The binding site on this bacterial MPN domain-containing protein mixes two kinds of chemistry. Hydrophobic side chains on its helices and loops lie close to lysines and aspartates, so a binder has to cover greasy surface while leaving the charges with either water or a partner. Here, variants of a 63-residue minibinder were compared on that surface. Every structure and every effect on binding below came from computation, not from an experiment.

Target sequence: MTRTNPIQQSFNFLQIAEVKLVYVTKVKPSERPSIKTSKEAQRILFQSWAPDNIEHVETCKMLLLSRSNKVLGITTVSQGGVSASLMDTKVIFQYALKANACGVIIAHNHPSGNDAPSESDLKITRKIKEAGEILDIQLLDHIILTPEQDVYTSLADEGHI

Starting binder: ETIVRFYENIDVSARELKALAREYGYKYVLIPGDDYSALVIKYVDRDGQPYIRYIKVRNDDDQ

A model of the two together, with the target as the first chain:
């Protein structure tokens, strides 16, 4: 029986447009930081946040991780007042797939200084985890930052992941 | 090593692509969104090369 892949056949005769997305980095693979703990992840993320933003605007960022937990990149997923959804699952996985990430760490900030997760934070975390299981891209953590360095919640450490 | 490709879908719905993937037993996930959805399909071509295709699809318009 000739193996005809209907998905591949659809793409060969598609009425859809292929787009090229590019992952660009200036960091050599040997120089990428390694993350072993939520505290290390929290510090990298905190350092990436603009000081004015962390106190005033909810922002979602993510770390893109290799299979050996080296940081492939960090990107902003959304910023309050700019996007309808702070933690857009389809955008998260577009970035992760583009970077060939094996894992992701999601972070958002609470400008109030209260690092407790909301119910919607827990709900979106479950959705991201479930999609990642299908795509073999592990959600390693969801970190809630505050304006104060080292005041944060790791949902993985708290057992929500 | 998996080849990842990205597509915009102008004329094919998520429902049509899901049905095709389901018919041939390929794993997929639909990630819904308000502006568009992403259909991500995993498959292996006839040479054994694994692929992931991330397809922006229009939301289903069923009334």
């Amino acid at each position: 029986m000739t193996r005809t892949n209907p998905i591949q056949q659809s793409f060969n005769f598609l009425q859809i447009a292929e787009v090229k997305l590019v992952y660009v980095t200036k960091v050599k693979p040997s120089e990428r930081p390694s993350i072993k703990t939520s505290k290390e992840a929290q510090r990298i993320l905190f350092q990436s946040w603009a000081p004015d933003n962390i106190e005033h605007v909810e922002t979602c960022k993510m770390l893109l991780l290799s299979r050996s937990n080296k940081v492939l990149g960090i990107t902003t997923v959304s910023q309050g007042g700019v996007s309808a959804s702070l933690m857009d699952t389809k955008v998260i996985f577009q970035y992760a797939l583009k970077a060939n990430a094996c894992g992701v760490i999601i972070a958002h900030n609470h400008p109030s200084g209260n690092d407790a997760p909301s119910e919607s934070d827990l709900k979106i975390t479950r959705k991201i985890k479930e999609a990642g299981e299908i795509l073999d891209i592990q959600l390693l953590d969801h970190i809630i930052l505050t304006p104060e360095q080292d005041v944060y919640t790791s949902l993985a450490d708290e057992g929500h992941i | 090593e998996t080849i990842v490709r990205f597509y915009e879908n102008i004329d094919v719905s998520a429902r049509e692509l899901k049905a095709l993937a389901r018919e041939y037993g390929y794993k997929y996930v639909l990630i819904p969104g308000d502006d568009y959805s992403a259909l991500v399909i995993k498959y292996v071509d006839r040479d054994g090369q694994p692929y992931i295709r991330y397809i922006k699809v229009r939301n289903d318009d069923d009334q």

In the starting model, the binder's first strand and the loop after it made backbone hydrogen bonds with target Ala17 and Val19. Binder Phe6, Val29, Ile31, Val40, Ile52 and Tyr54 lay against the target's helices, while binder Asp35 and Lys42 formed salt bridges with target Lys90 and Asp136, respectively. Each variant was made from the running best and compared with it.

## Variant 1: positions 24 and 55

Changing binder Tyr24 to Arg in the helix and Ile55 to Phe in strand 4 gave a predicted gain. Tyr24 had rested on target Pro6 and Ile55 on target Phe11, yet neither replacement held a steady contact. Elsewhere, binder Ile31 reached target Ala131 and binder Tyr36 gained a backbone hydrogen bond with target Lys90, while binder Phe6 and Tyr26 let go of target Leu21 and Asn5, respectively. The benefit may have been indirect, and neither edit can claim it alone. Both entered the running best.

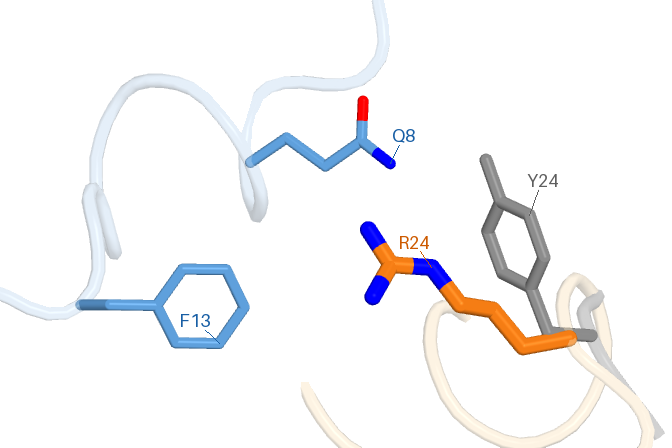
Binder Tyr24 to Arg near target Gln8 and Phe13, with the old binder laid onto the new pose, the old side chain gray, the new one orange and target residues blue. Throughout, dashed lines are the polar contacts of just the one model drawn; the description keeps to bonds found in a majority of the models.

## Variant 2: positions 6 and 23

With binder Phe6 to Leu in strand 1 and Glu23 to Thr in the helix, the design ranked far lower. Phe6 had nestled against target Gln94, Leu97 and Lys98, whereas Glu23 had no stable partner. The variant could not be placed reliably on the target, perhaps because leucine covers less of that patch than a ring does.

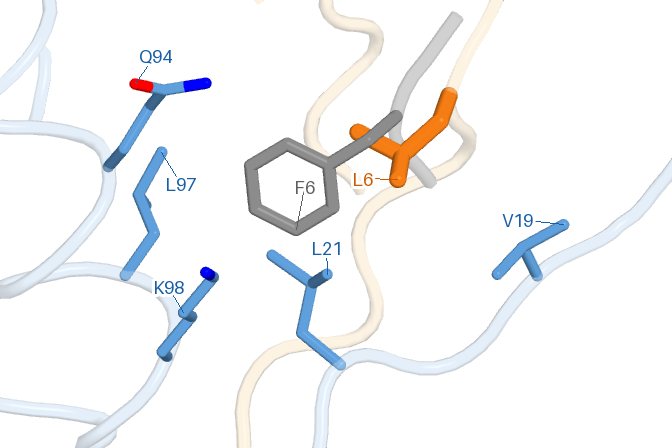
Binder Phe6 to Leu beside target Gln94, Leu97 and Lys98.

## Variant 3: positions 5 and 11

Binder Arg5 to Thr in strand 1, paired with Asp11 to Asn in a loop, reduced predicted binding. Threonine still touched target Glu18 but lost arginine's salt bridge to it, and residue 11 only grazed target Gln15 in either form. The missing charge pair is a plausible cause, although the binder also shifted on the target.

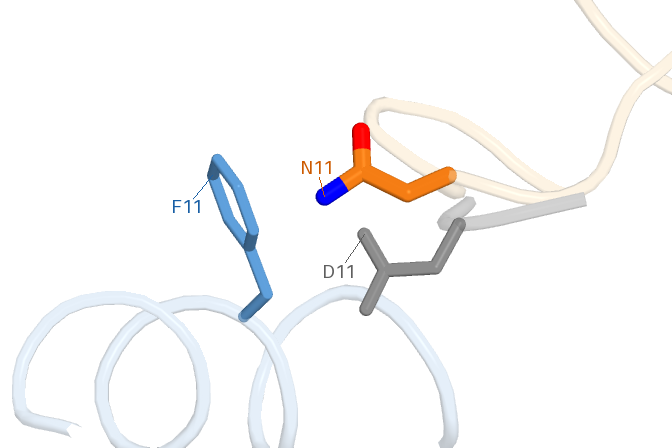
Binder Asp11 to Asn near target Phe11, with the old binder laid onto the new pose.

## Variant 4: positions 5 and 52

The binder edits Arg5 to Met and Ile52 to Val brought a large predicted loss, with no dependable model of the complex. Methionine cannot form a salt bridge with target Glu18, and valine has less reach from strand 4 toward target Leu97, where Ile52 had rested. Either change could have contributed.

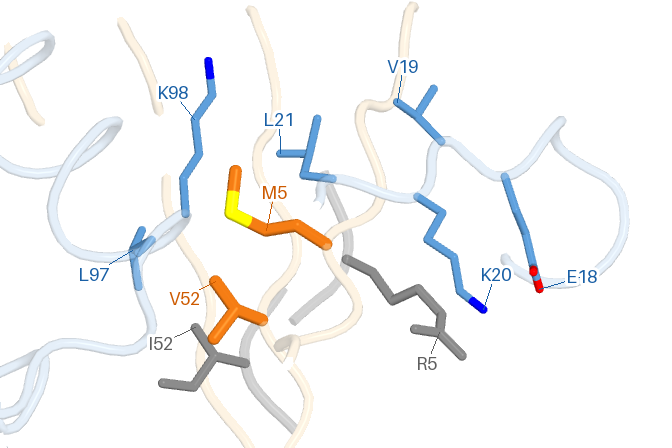
Binder Arg5 to Met and Ile52 to Val, with target Glu18, Leu97 and their neighbors.

## Variant 5: position 32

A single binder edit in strand 2, Pro32 to Arg, was predicted to improve binding. Arginine kept the backbone hydrogen bond with target Lys127 but lost proline's packing against it, and binder Lys42 stopped touching target Leu135. These contacts do not explain the gain. Arg32 joined the running best.

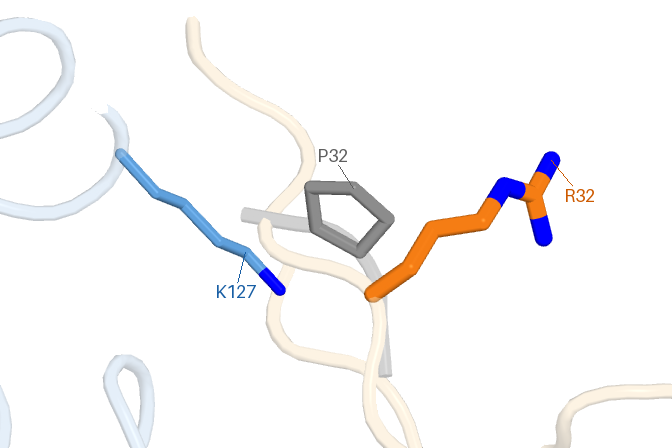
Binder Pro32 to Arg beside target Lys127.

## Variant 6: positions 20 and 33

Together, binder Leu20 to Phe in the helix and Gly33 to Ser in a loop were expected to hurt binding. Leucine had touched target Ile7 and Phe11, while phenylalanine kept only Ile7. Serine packed against and hydrogen-bonded to target Lys90, which glycine had merely brushed, but binder Ile31 lost contact with target Phe93. The lost hydrophobic packing may have outweighed the new bond.

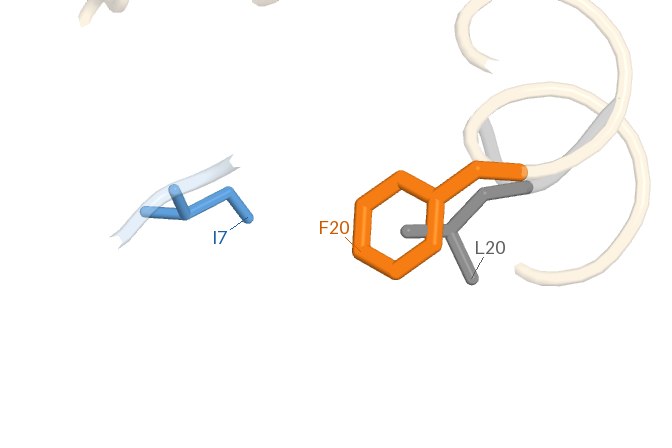
Binder Leu20 to Phe near target Ile7, with the old binder laid onto the new pose.

## Variant 7: positions 31 and 33

Binder Ile31 to Leu in strand 2, combined with Gly33 to Asp, ranked far lower. Leucine held on to target Thr89, Lys90 and Phe93 but not Ala131, and binder Arg32 lost its backbone bond with target Lys127. Asp33 formed a salt bridge with target Lys90 but also sat near target Asp88. That repulsion, or the loss of glycine's flexibility, may have cost more than the bridge returned.

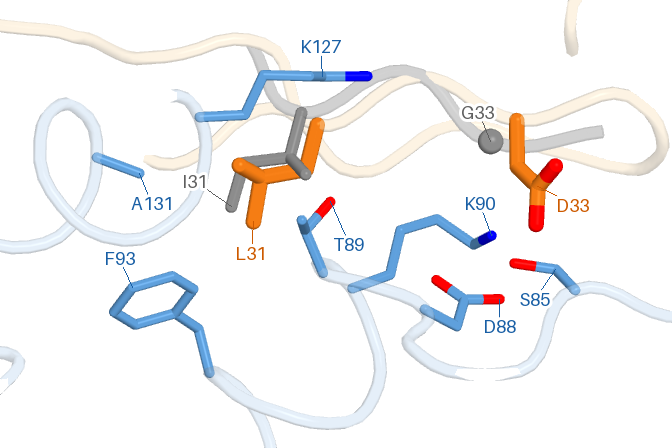
Binder Ile31 to Leu and Gly33 to Asp among target Asp88, Thr89, Lys90 and Phe93.

## Variant 8: positions 6 and 27

After binder Phe6 to His and Lys27 to Arg, predicted binding was greatly reduced, and no trustworthy pose emerged. Lys27, in strand 2, had made no lasting contact, so suspicion falls on position 6. Histidine's smaller, more polar ring may be a poor match for target Leu97 and the carbon stretches of Gln94 and Lys98.

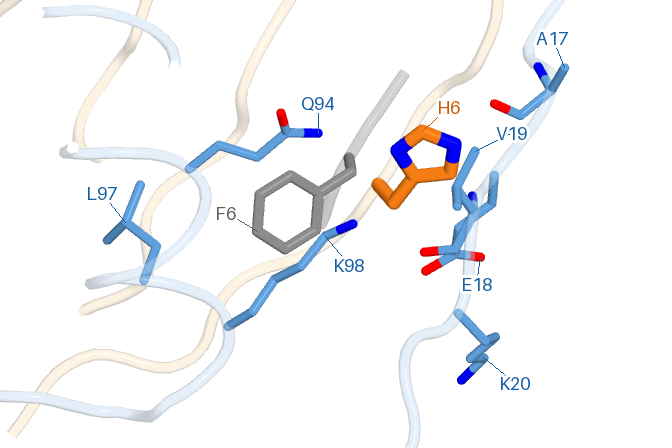
Binder Phe6 to His near target Gln94, Leu97 and Lys98, with the variant laid onto the earlier pose.

## Variant 9: position 29

On its own, binder Val29 to Lys in strand 2 caused a large predicted loss. Valine had sat against target Ala131, Ile134 and Leu135, and the lysine variant had no convincing bound arrangement. The likely reason is that this nonpolar patch offers nothing to offset burying a long, charged side chain.

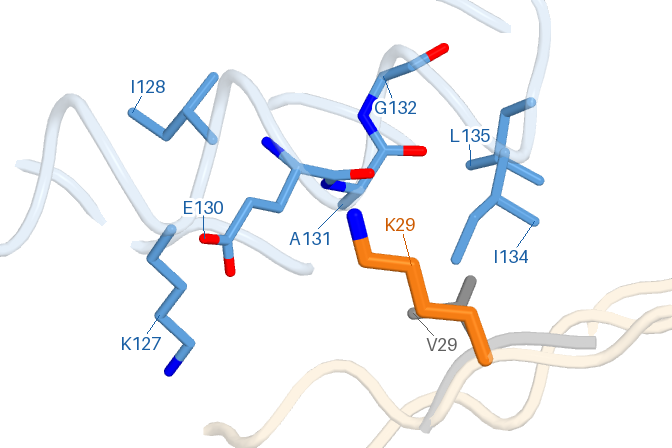
Binder Val29 to Lys near target Ala131, Ile134 and Leu135, with the variant laid onto the earlier pose.

## Variant 10: positions 17 and 26

Binder Leu17 to Glu in the helix and Tyr26 to Phe in the following loop were predicted to impair binding. Leu17 had skimmed target Phe11 and Tyr26 had leaned on target Ile7. The binder moved, and neither replacement kept a steady contact. Binder Lys42 regained target Leu135, which apparently did not compensate.

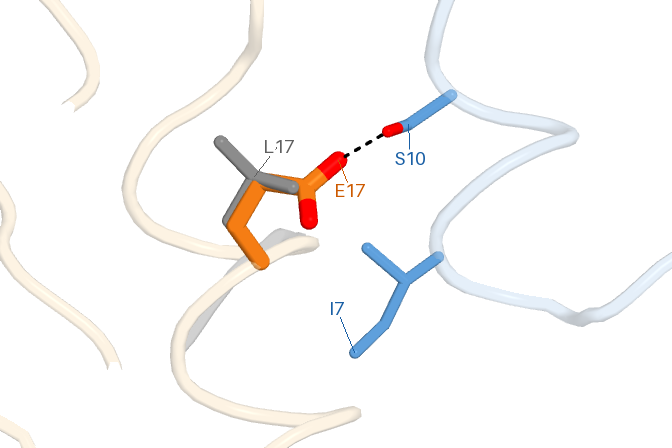
Binder Leu17 to Glu near target Ile7 and Ser10, with the old binder laid onto the new pose.

## Variant 11: positions 32 and 54

Pairing binder Arg32 to Ala with Tyr54 to Ile sharply reduced predicted binding and left the pose uncertain. From strand 4, Tyr54 had lain against target Gln94 and hydrogen-bonded to the backbone of target Lys90. Isoleucine has neither ring nor hydroxyl, whereas alanine could in principle keep the backbone bond with target Lys127. That points tentatively to position 54.

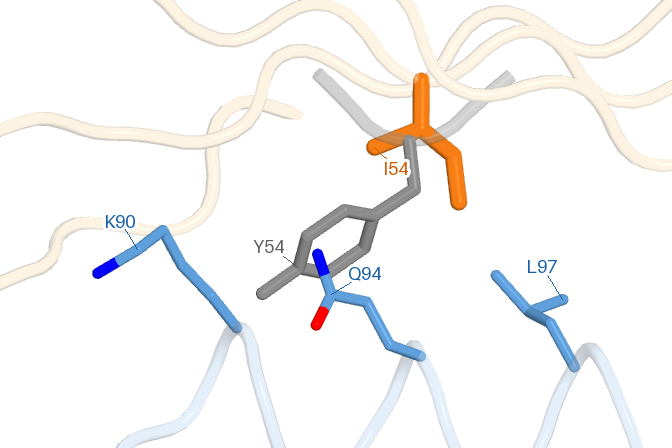
Binder Tyr54 to Ile beside target Lys90, Gln94 and Leu97.

## Variant 12: positions 31 and 46

With binder Ile31 to Leu and the loop edit Arg46 to Glu, the design ranked higher. Leu31 again touched target Thr89, Lys90 and Phe93 without Ala131, and binder Arg32 again lost its bond with target Lys127. Where Arg46 had no steady partner, Glu46 lightly touched target Arg3 and Asn5, possibly drawn by the arginine's charge. New hydrogen bonds joined binder Asp34 to target Ser85 and binder Lys42 to the backbone of target Ile134.

Both edits entered the running best, though their shares cannot be separated. Leucine's presence here also suggests that Asp33 was the main liability in variant 7.

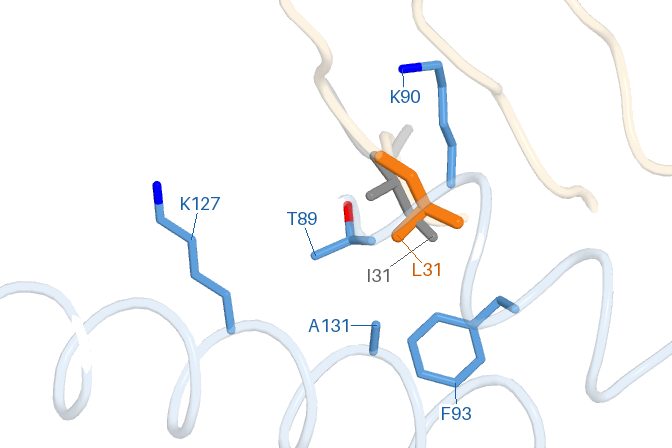
Binder Ile31 to Leu among target Thr89, Lys90, Phe93 and Ala131.

## Variant 13: positions 6 and 36

Binder Phe6 to Leu, this time with Tyr36 to Ala in a loop, was expected to hurt binding badly. No reliable complex was modelled. The edits removed the rings that had covered target Leu97 and Lys90, respectively. Since Leu6 had already featured in a large loss, the cost of Ala36 remains unclear.

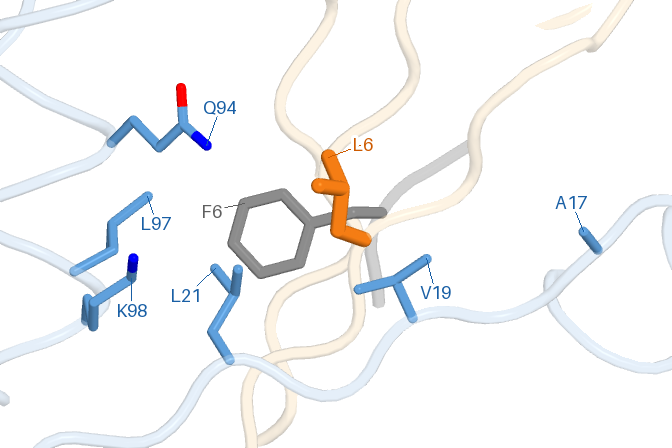
Binder Phe6 to Leu with target Val19, Gln94, Leu97 and Lys98.

## Variant 14: positions 6 and 36 again

Changing binder Phe6 to Glu and Tyr36 to Glu produced a large predicted loss and no credible pose. Glutamates might seem natural partners for target Lys98 and Lys90, which the rings had touched. But lysine also offers a hydrocarbon stem, and covering it, along with target Leu97, may have mattered more than matching its charge.

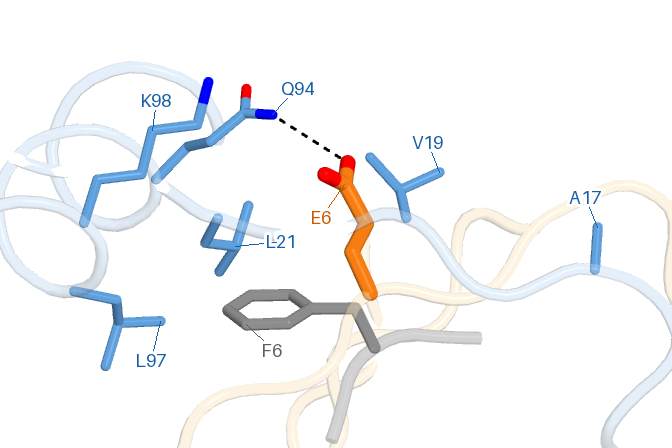
Binder Phe6 to Glu beside target Gln94, Leu97 and Lys98.

## Variant 15: positions 7 and 20

The variant carrying binder Tyr7 to Leu and Leu20 to Pro ranked far lower, and its placement was unresolved. Tyr7, in strand 1, had only brushed target Leu14 and Gln15, while Leu20 had rested on target Phe11. Proline lacks the backbone NH that a helix relies on, so it may have disturbed the fold as well as that contact.

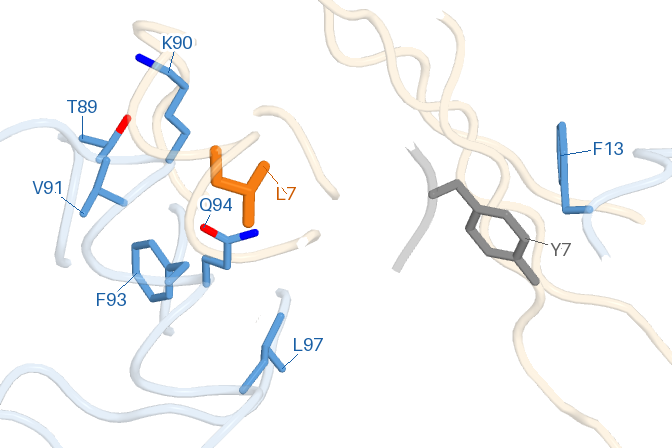
Binder Tyr7 to Leu with target Phe13, Lys90 and Gln94, with the variant laid onto the earlier pose.

## Variant 16: positions 31 and 54

Binder Leu31 to Phe with Tyr54 to Ile was predicted to impair binding severely, leaving no well-defined pose. Phenylalanine may have crowded leucine's space against target Thr89, Lys90 and Phe93. However, Ile54 again removed the hydroxyl that bonded to the target's Lys90 backbone, so the ring at 31 cannot be singled out.

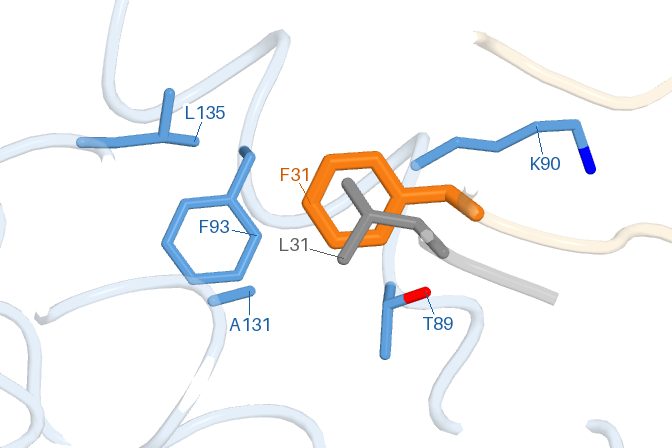
Binder Leu31 to Phe among target Thr89, Lys90, Phe93 and Leu135.

## The best design

Variant 12 was the overall best and ranked far above the start. It carried Tyr24 to Arg, Ile31 to Leu, Pro32 to Arg, Arg46 to Glu and Ile55 to Phe.

Final binder: ETIVRFYENIDVSARELKALARERGYKYVLLRGDDYSALVIKYVDEDGQPYIRYFKVRNDDDQ

Its interface was predicted with confidence. In this model, binder Arg24 hydrogen-bonded to target Ser10 and binder Phe55 lay against target Phe11, although neither had a steady contact when introduced.

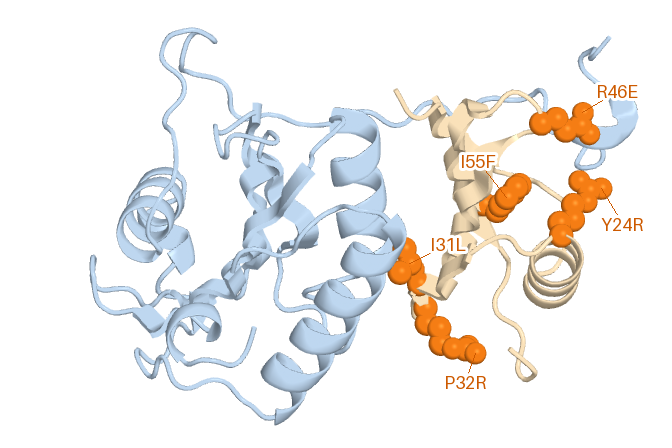
The final complex, with the target pale blue, the binder pale orange and side chains that differ from the start as orange spheres.

## What this target wants

The predictions favor a binder sheet that lays hydrophobic side chains on the target's helices. The clearest case is binder position 29, where a compact valine suited target Ala131, Ile134 and Leu135. Paired edits also support phenylalanine at 6 against target Gln94, Leu97 and Lys98, tyrosine at 54 to reach the target's Lys90 backbone, and leucine or isoleucine at 31 beside target Phe93.

Around that center, the favored binder kept Arg5, Leu20, Gly33 and Tyr36, and did better with arginine than proline at 32. Its Asp35 and Lys42 paired with target Lys90 and Asp136.

The predictions argue against lysine at binder position 29. Less directly, they disfavor smaller or polar residues at 6, isoleucine at 54, an acid at 33 near target Asp88, and proline within the helix. They favor added polar contacts only where the hydrophobic center stays covered and neighboring charges are compatible.